A histidine on one of the target's helices sits at the heart of this site, with a pair of arginines on a neighbouring helix. The target is a GIY-YIG domain-containing protein from Terriglobia, possibly just one domain of it, and the binder is a nanobody. Structures and binding changes alike come from computer predictions, with nothing measured at the bench.

Target: MPFEQITPRPFTAEGVHTYAPSVGGVYGISNAREWIYIGHTDNIRRALLDHFQDAGSDLMRKKPQGFVYEVCDELRCLSRQNRLVLEYEPACNRRSHGDR

Starting nanobody: QVQLQESGGGLVQPGGSLRLSCAASGSPIGDLVVGWYRQDPGKGRELVALIETDDDTWYAGSVKGRFTISRDNAKNTVYLEMSSLKPEDTAVYYCNALREGEGSERPAFWGQGTQVTVSS

Computed backbone of the complex, before any changes:
């Protein structure tokens, strides 16, 4: 159920450039207190780098420190993301998913 | 073994332009993910631009719209075209290259750097 990789990499542009792959998957962003955001994408490196361009976002205001990821195909990514969001209840996904 | 050599740095006035080059040897540049970093004295390095093996690009917010990264596979070279230069762009600029992949630690290859100075 949890992320297969549990050792976060540094959430910096250099850390993402170094460690994040340019393939599809799910990713999680965290700080020392909580999970901040979980997303899916066709390009993990690009998606993580793009967060740095919105310094005023709710995600970036939470001062993210680390990221993890799992490579998965398009058919599995959305389902995997949804299960991870239900399990961890990340602070910024509730705003993205909580509108009913 | 991949080796990278930067060139094209220099002294320019604010508003000026420069083109930096990162020439690679030991591997086709098209097989590498290439980034440009800059470093002020006494500070950490900042990634300013990245070009993927499929030519997809990324820019830091501080340079977006002013800097353009590109690749010429025939010359085995990546370029950083810098325009509308500001004093805060003053730094040593380094190119960095990584082989495409995931999961494992990937060795990074660094150039020696080229100085860019923007002053009135």
């Amino acid at each position: 159920m949890p992320f297969e990789q549990i050792t976060p990499r540094p959430f910096t542009a250099e850390g993402v450039h170094t460690y994040a792959p340019s393939v599809g998957g799910v990713y999680g962003i965290s700080n020392a207190r909580e999970w901040i955001y979980i997303g899916h994408t066709d390009n993990i490196r690009r998606a993580l780098l793009d967060h740095f361009q919105d310094a005023g976002s709710d995600l970036m205001r939470k001062k993210p420190q680390g990221f993890v990821y799992e490579v998965c195909d398009e058919l599995r990514c959305l389902s995997r993301q949804n299960r991870l969001v239900l399990e961890y209840e990340p602070a910024c996904n509730r705003r993205s998913h909580g509108d009913r | 073994q991949v080796q990278l050599q930067e060139s094209g740095g220099g002294l320019v006035q604010p508003g000026g332009s420069l083109r930096l080059s990162c020439a690679a040897s030991g591997s086709p540049i098209g097989d590498l993910v290439v980034g440009w970093y800059r470093q002020d004295p006494g500070k950490g390095r900042e990634l300013v631009a990245l070009i993927e093996t499929d030519d997809d690009t990324w820019y830091a917010g501080s340079v977006k719209g002013r800097f353009t990264i590109s690749r010429d596979n025939a010359k085995n070279t990546v370029y950083l075209e810098m325009s509308s230069l500001k004093p805060e762009d003053t730094a040593v600029y380094y190119c960095n290259a990584l082989r495409e992949g995931e999961g494992s630690e990937r060795p990074a290859f660094w150039g020696q750097g080229t100085q860019v100075t923007v002053s009135s």

Numbering runs sequentially along each chain, without an antibody scheme. The binder's Tyr37, Leu47, Leu50 and Leu98 gather around the target's His17, while its CDR2 and CDR3 loops offer acidic side chains to the target's Arg45 and Arg46. Each candidate makes a few swaps in the working design, the best binder so far, and is compared with it.

Is predicted binding up, down or flat with phenylalanine in place of Trp58 and tyrosine in place of Glu105? Trp58, in CDR2, rests on the target's Leu49, and Glu105, in CDR3, grazes its Arg9.

Result: Sharply down. No reliable pose emerges, so there are no new contacts to read. A smaller ring may cover Leu49 less well.

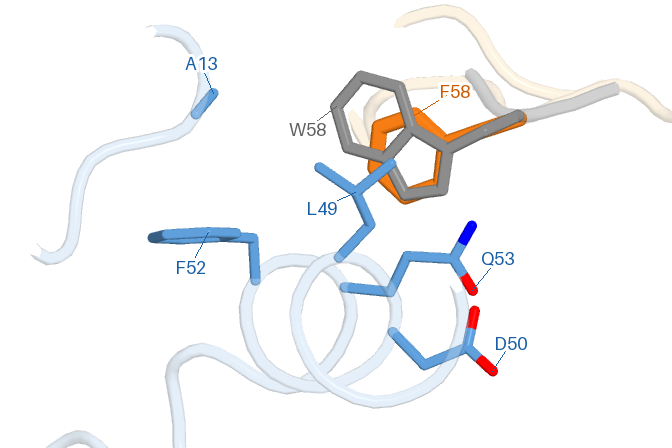
Phenylalanine in place of Trp58 near the target's Ala13 and Leu49, with the old side chain gray, the new one orange and target residues blue. Here and below, any dashes link polar atoms that lie close in one sampled model; some don't hold up in repeat predictions, and the text doesn't count them.

How does modelled binding shift, if at all, with leucine in place of Glu52 and isoleucine in place of Leu98? Glu52, in CDR2, forms a salt bridge with the target's Arg45, and Leu98, in CDR3, lies against its His17 and Thr18.

Result: It shifts far downward, and the pose is uncertain. Leucine cannot pair with arginine's charge, which plausibly contributes.

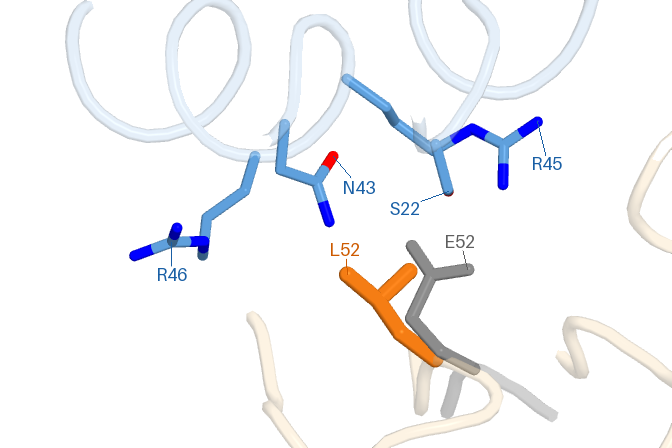
Leucine in place of Glu52, near the target's Arg45 and Arg46.

Do arginine in place of Trp58 and phenylalanine in place of Glu105 improve predicted binding? The outgoing residues meet the target's Leu49 and, faintly, Arg9.

Result: No, it is much worse, with no settled pose. Arginine trades a broad ring for a positive charge, probably a poor match for a leucine with arginines nearby.

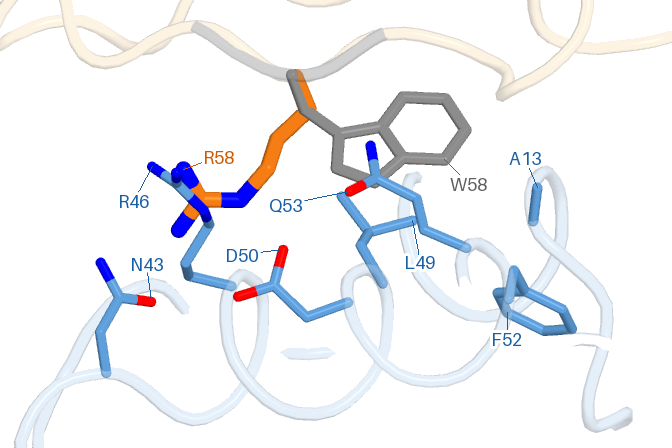
Arginine in place of Trp58, laid onto the working design's pose near the target's Arg46 and Leu49.

Does it hurt or help to put isoleucine in place of Trp58 and aspartate in place of both Glu100 and Glu105? Alongside the contacts with the target's Leu49 and Arg9, this involves CDR3's Glu100, which has its own salt bridge to Arg45.

Result: It hurts predicted binding badly, leaving no dependable pose. Aspartate keeps the charge with less reach, and isoleucine offers less surface than tryptophan. Either could matter.

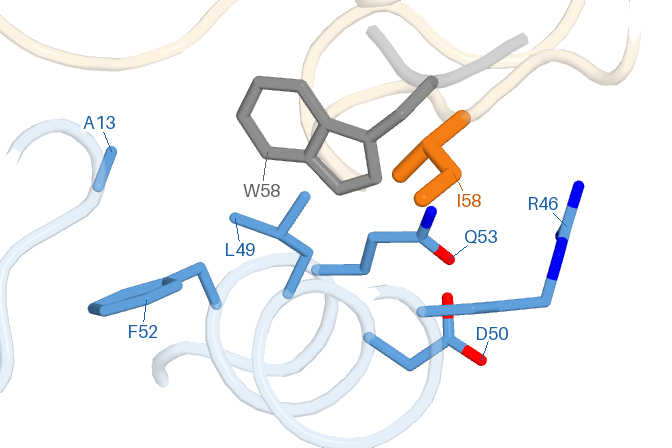
Isoleucine in place of Trp58, near the target's Ala13, Leu49 and Phe52.

Up, down or flat with tyrosine in place of Trp58 and aspartate in place of Glu100? Their present target partners are Leu49 and Arg45, respectively.

Result: Far down in the prediction, with the pose unresolved. Keeping an aromatic ring and a negative charge is not enough here, suggesting that size matters for at least one.

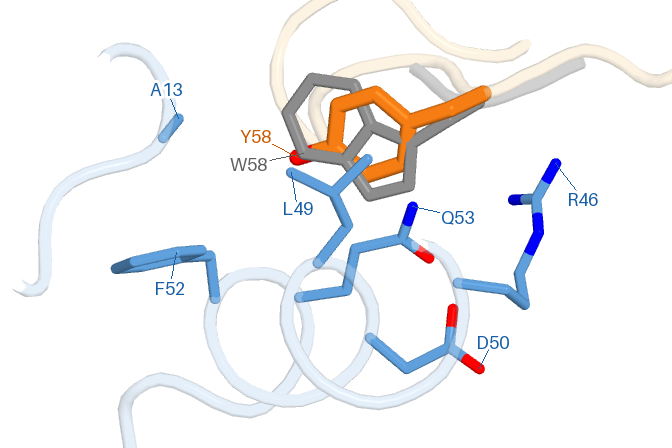
Tyrosine in place of Trp58, near the target's Leu49 and Gln53.

What shift comes with asparagine in place of Asp56, glutamate in place of Asn96 and proline in place of Glu102? Asp56, in CDR2, pairs with the target's Arg46. In CDR3, Asn96 brushes the target's His17 and Glu102 leans on its Pro21.

Result: Predicted binding shifts downward, and no clear pose forms. Asparagine removes a charge pair and proline restricts the loop, but their effects cannot be separated.

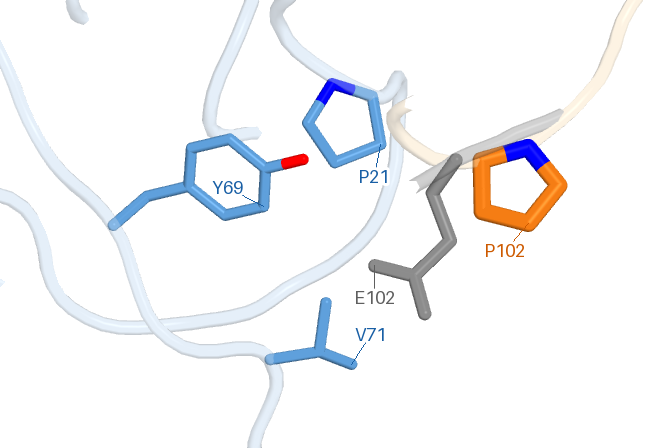
Proline in place of Glu102, near the target's Pro21, Tyr69 and Val71.

Is binding expected to improve with tyrosine in place of Trp58, isoleucine in place of Leu98 and leucine in place of Arg99? The first two touch the target's Leu49 and its His17 and Thr18, respectively, while Arg99 has no lasting partner.

Result: No, modelled binding is worse, without a trustworthy pose. Two packing surfaces change shape at once, which may spoil the fit.

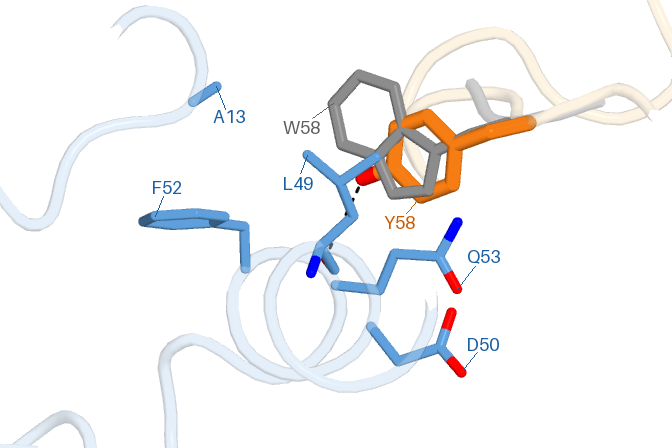
Tyrosine in place of Trp58, near the target's Ala13, Leu49 and Phe52.

Do lysine in place of Leu98 and glutamate in place of Ser104 hurt or help? Leu98 makes nonpolar contact with the target's His17 and Thr18, and Ser104, farther along CDR3, holds nothing steadily.

Result: They help predicted binding, and this becomes the working design. Lys98 still lies against His17 and now hydrogen bonds to the backbone of His17 and Thr18, while Glu104 forms a salt bridge with the target's Arg9. The binder's Leu47 gains packing and a backbone hydrogen bond with Glu14, and its Trp58 reaches Ala13.

There are costs: Lys98 sits near the like charge of Arg45, the binder's Glu102 leaves Pro21, and its Arg106 loses a hydrogen bond to Thr18. The new contacts seem to outweigh these, though neither swap can claim the gain alone.

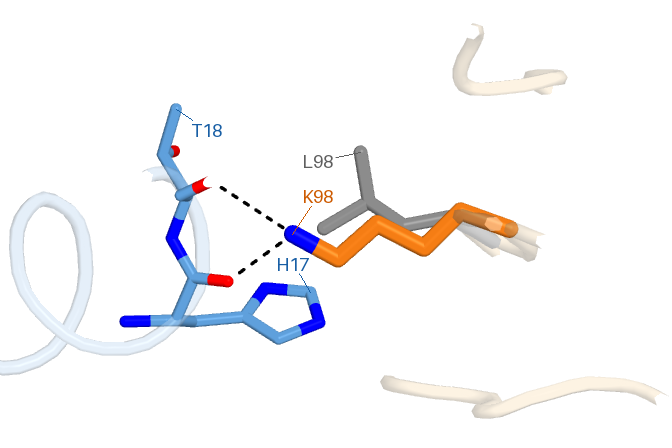
Lysine in place of Leu98, beside the target's His17 and Thr18.

Up, down or flat with valine in place of Leu50 and leucine in place of both Lys98 and Glu100? Leu50, in CDR2, presses on the target's His17, Lys98 bonds to the backbone there, and Glu100 pairs with Arg45.

Result: Steeply down in the prediction, with no reliable pose. Leucine side chains can supply neither the hydrogen bonds nor the salt bridge, and valine may fall short of His17.

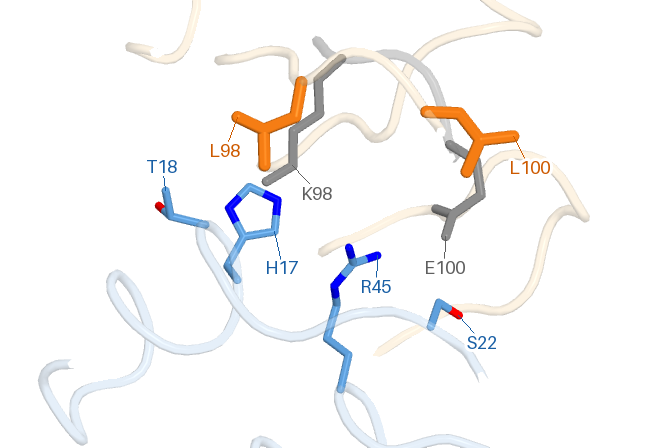
Leucine in place of Lys98 and Glu100, near the target's His17, Thr18 and Arg45.

How does binding shift with glutamine in place of Lys98, aspartate in place of Gly103 and serine in place of Ala108? Lys98 holds the target's backbone close to the positive Arg45, Gly103 skims the target's Tyr69, and Ala108 has no steady contact.

Result: Predicted binding shifts upward, and all three swaps carry forward. Gln98 keeps a hydrogen bond to the His17 backbone and adds one to Arg45, while the binder's Arg106 finds the backbone of Ala20. A neutral amide can both donate and accept hydrogen bonds, so it plausibly turns a repulsive neighbour into a partner. Asp103 and Ser108 make no lasting contacts, though they could act through the loop's shape or charge.

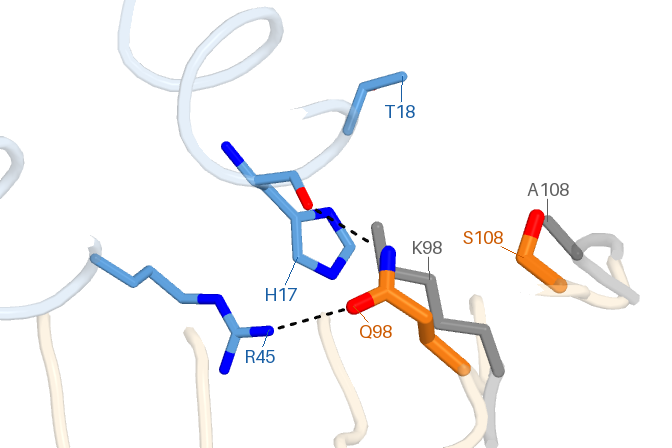
Glutamine in place of Lys98 and serine in place of Ala108, with the target's His17, Thr18 and Arg45.

Do leucine in place of Val33 and tyrosine in place of Trp58 improve predicted binding? Val33, in CDR1, grazes the target's His17 and Arg45. Trp58 now covers Ala13 and Leu49 and hydrogen bonds to the Leu49 backbone.

Result: No, it is far worse, and the pose is uncertain. Tyrosine probably cannot reproduce tryptophan's combination of a wide face and a well-placed ring NH, and leucine may add crowding.

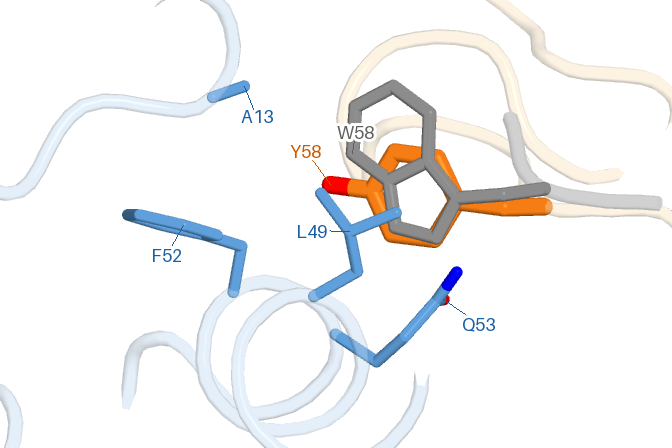
Tyrosine in place of Trp58, with the target's Ala13, Leu49 and Gln53.

Does it hurt or help to put asparagine in place of Asp31 and glutamate in place of Arg99? Neither residue, in CDR1 and CDR3 respectively, touches the target consistently.

Result: Neither. Predicted binding stays about the same, and the working design is unchanged. The new side chains also lack steady contacts, which likely explains why the charge changes are tolerated.

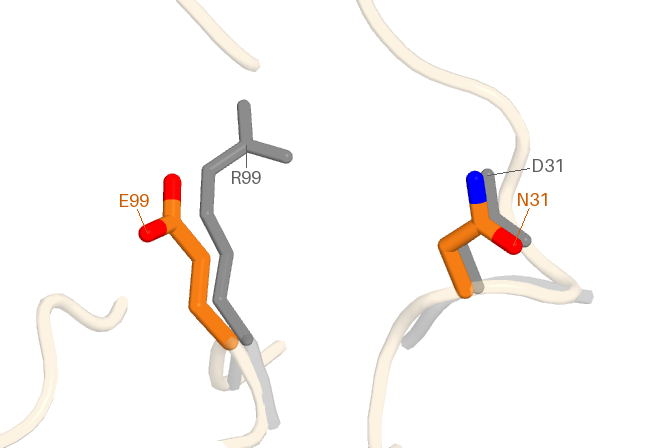
Asparagine in place of Asp31 and glutamate in place of Arg99, with no target residue close enough to draw.

Up, down or flat with glycine in place of Asp55 and histidine in place of Trp58? Asp55, in CDR2, has no regular partner, while Trp58 spans the target's Ala13 and Leu49.

Result: Modelled binding is far down, with no settled pose. Histidine has a ring NH but much less nonpolar surface, and glycine may loosen the loop.

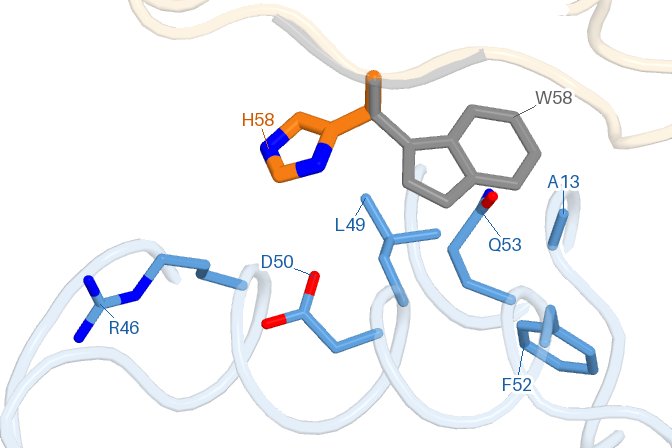
Histidine in place of Trp58, laid onto the working design's pose near the target's Ala13 and Leu49.

What shift follows isoleucine in place of Gln98 and valine in place of Glu104? Gln98 bonds to the target's His17 backbone and Arg45, and Glu104 pairs with its Arg9 while resting on Tyr19.

Result: Predicted binding shifts far downward. Ile98 lies against His17 and Thr18 without hydrogen bonding, and Val104 has no steady contact. The binder's Leu47 and Arg106 also lose their bonds to Glu14 and Ala20. Nonpolar packing seems a poor substitute for these polar links.

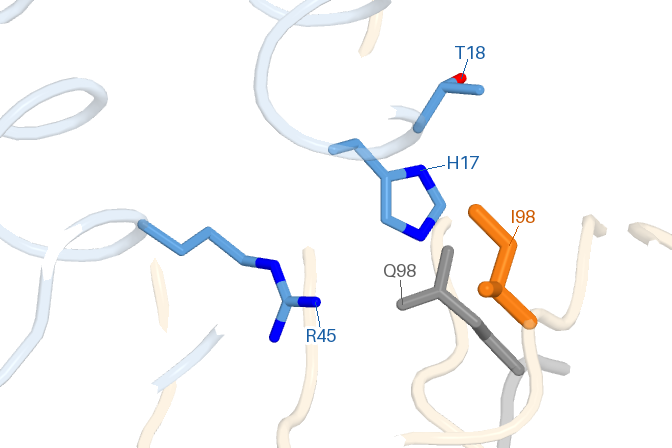
Isoleucine in place of Gln98, beside the target's His17, Thr18 and Arg45.

Is predicted binding better with tryptophan in place of both Glu52 and Arg106, and aspartate in place of Glu104? The two glutamates pair with the target's Arg45 and Arg9, and Arg106 bonds to its Ala20 backbone.

Result: No, it is much worse, with no dependable pose. Bulky rings displace two polar contacts, and the shorter acid may struggle to reach Arg9.

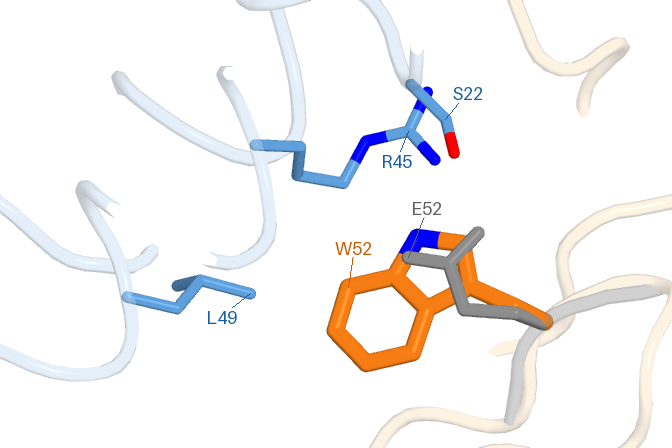
Tryptophan in place of Glu52, laid onto the working design's pose near the target's Ser22, Arg45 and Leu49.

Do aspartate in place of Tyr59, threonine in place of Gly101 and glycine in place of Arg106 hurt or help? Tyr59, in CDR2, makes a backbone hydrogen bond to the target's Gln53, Gly101 brushes Pro21, and Arg106 holds the Ala20 backbone despite lying near Arg45.

Result: They hurt predicted binding greatly. Asp59 and Thr101 keep the old contacts, but Gly106 holds nothing, and the binder's Gln98 loses its bond to Arg45. Arg106 may help position CDR3, although this candidate does not isolate it.

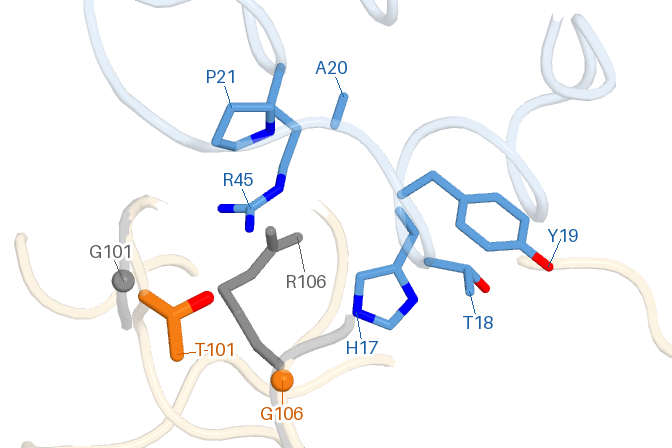
Glycine in place of Arg106 and threonine in place of Gly101, near the target's Ala20, Pro21 and Arg45.

How does binding shift with leucine in place of Glu52, lysine in place of Glu102 and glycine in place of Glu104? These glutamates meet the target's Arg45, its Val23, and its Arg9 and Tyr19, respectively.

Result: It shifts far downward in the prediction, and the pose is unresolved. Removing three acids and adding a positive charge probably suits this arginine-rich surface poorly.

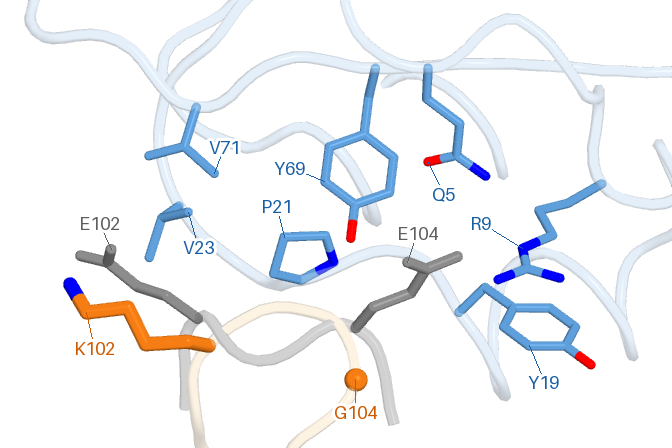
Glycine in place of Glu104 and lysine in place of Glu102, laid onto the working design's pose near the target's Arg9, Tyr19 and Val23.

The best design overall has glutamine in place of Leu98, aspartate in place of Gly103, glutamate in place of Ser104 and serine in place of Ala108. It is predicted to bind far better than the starting nanobody, though its modelled interface is only moderately confident.

Final nanobody: QVQLQESGGGLVQPGGSLRLSCAASGSPIGDLVVGWYRQDPGKGRELVALIETDDDTWYAGSVKGRFTISRDNAKNTVYLEMSSLKPEDTAVYYCNAQREGEDEERPSFWGQGTQVTVSS

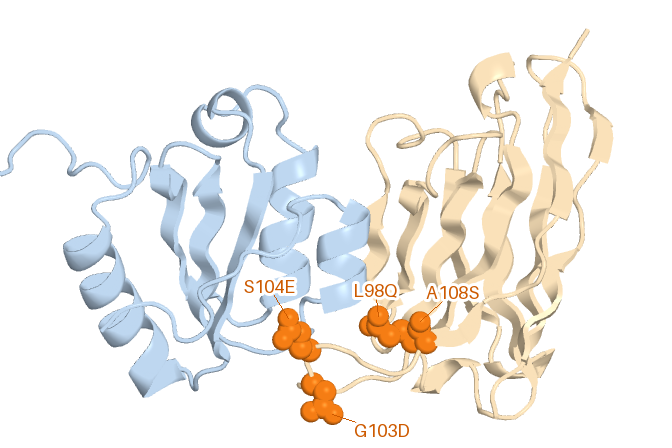
The final complex, with the target pale blue, the binder pale orange and the side chains that differ from the start as orange spheres.

The predictions favor a binder that surrounds the target's His17 with Tyr37, Leu47 and Leu50, and covers its Ala13 and Leu49 with tryptophan at position 58. Every candidate replacing that tryptophan fares worse, though always with other swaps alongside. Around this core, they favor glutamate at binder positions 52 and 104 for the target's Arg45 and Arg9, a neutral hydrogen-bonding glutamine at 98 between His17 and Arg45, and arginine at 106 to reach the Ala20 backbone. Binder positions 31 and 99 appear more forgiving. The changes to avoid, on these predictions, are shrinking the tryptophan, shortening or removing the acids that face arginines, and trading CDR3's polar contacts for purely nonpolar side chains.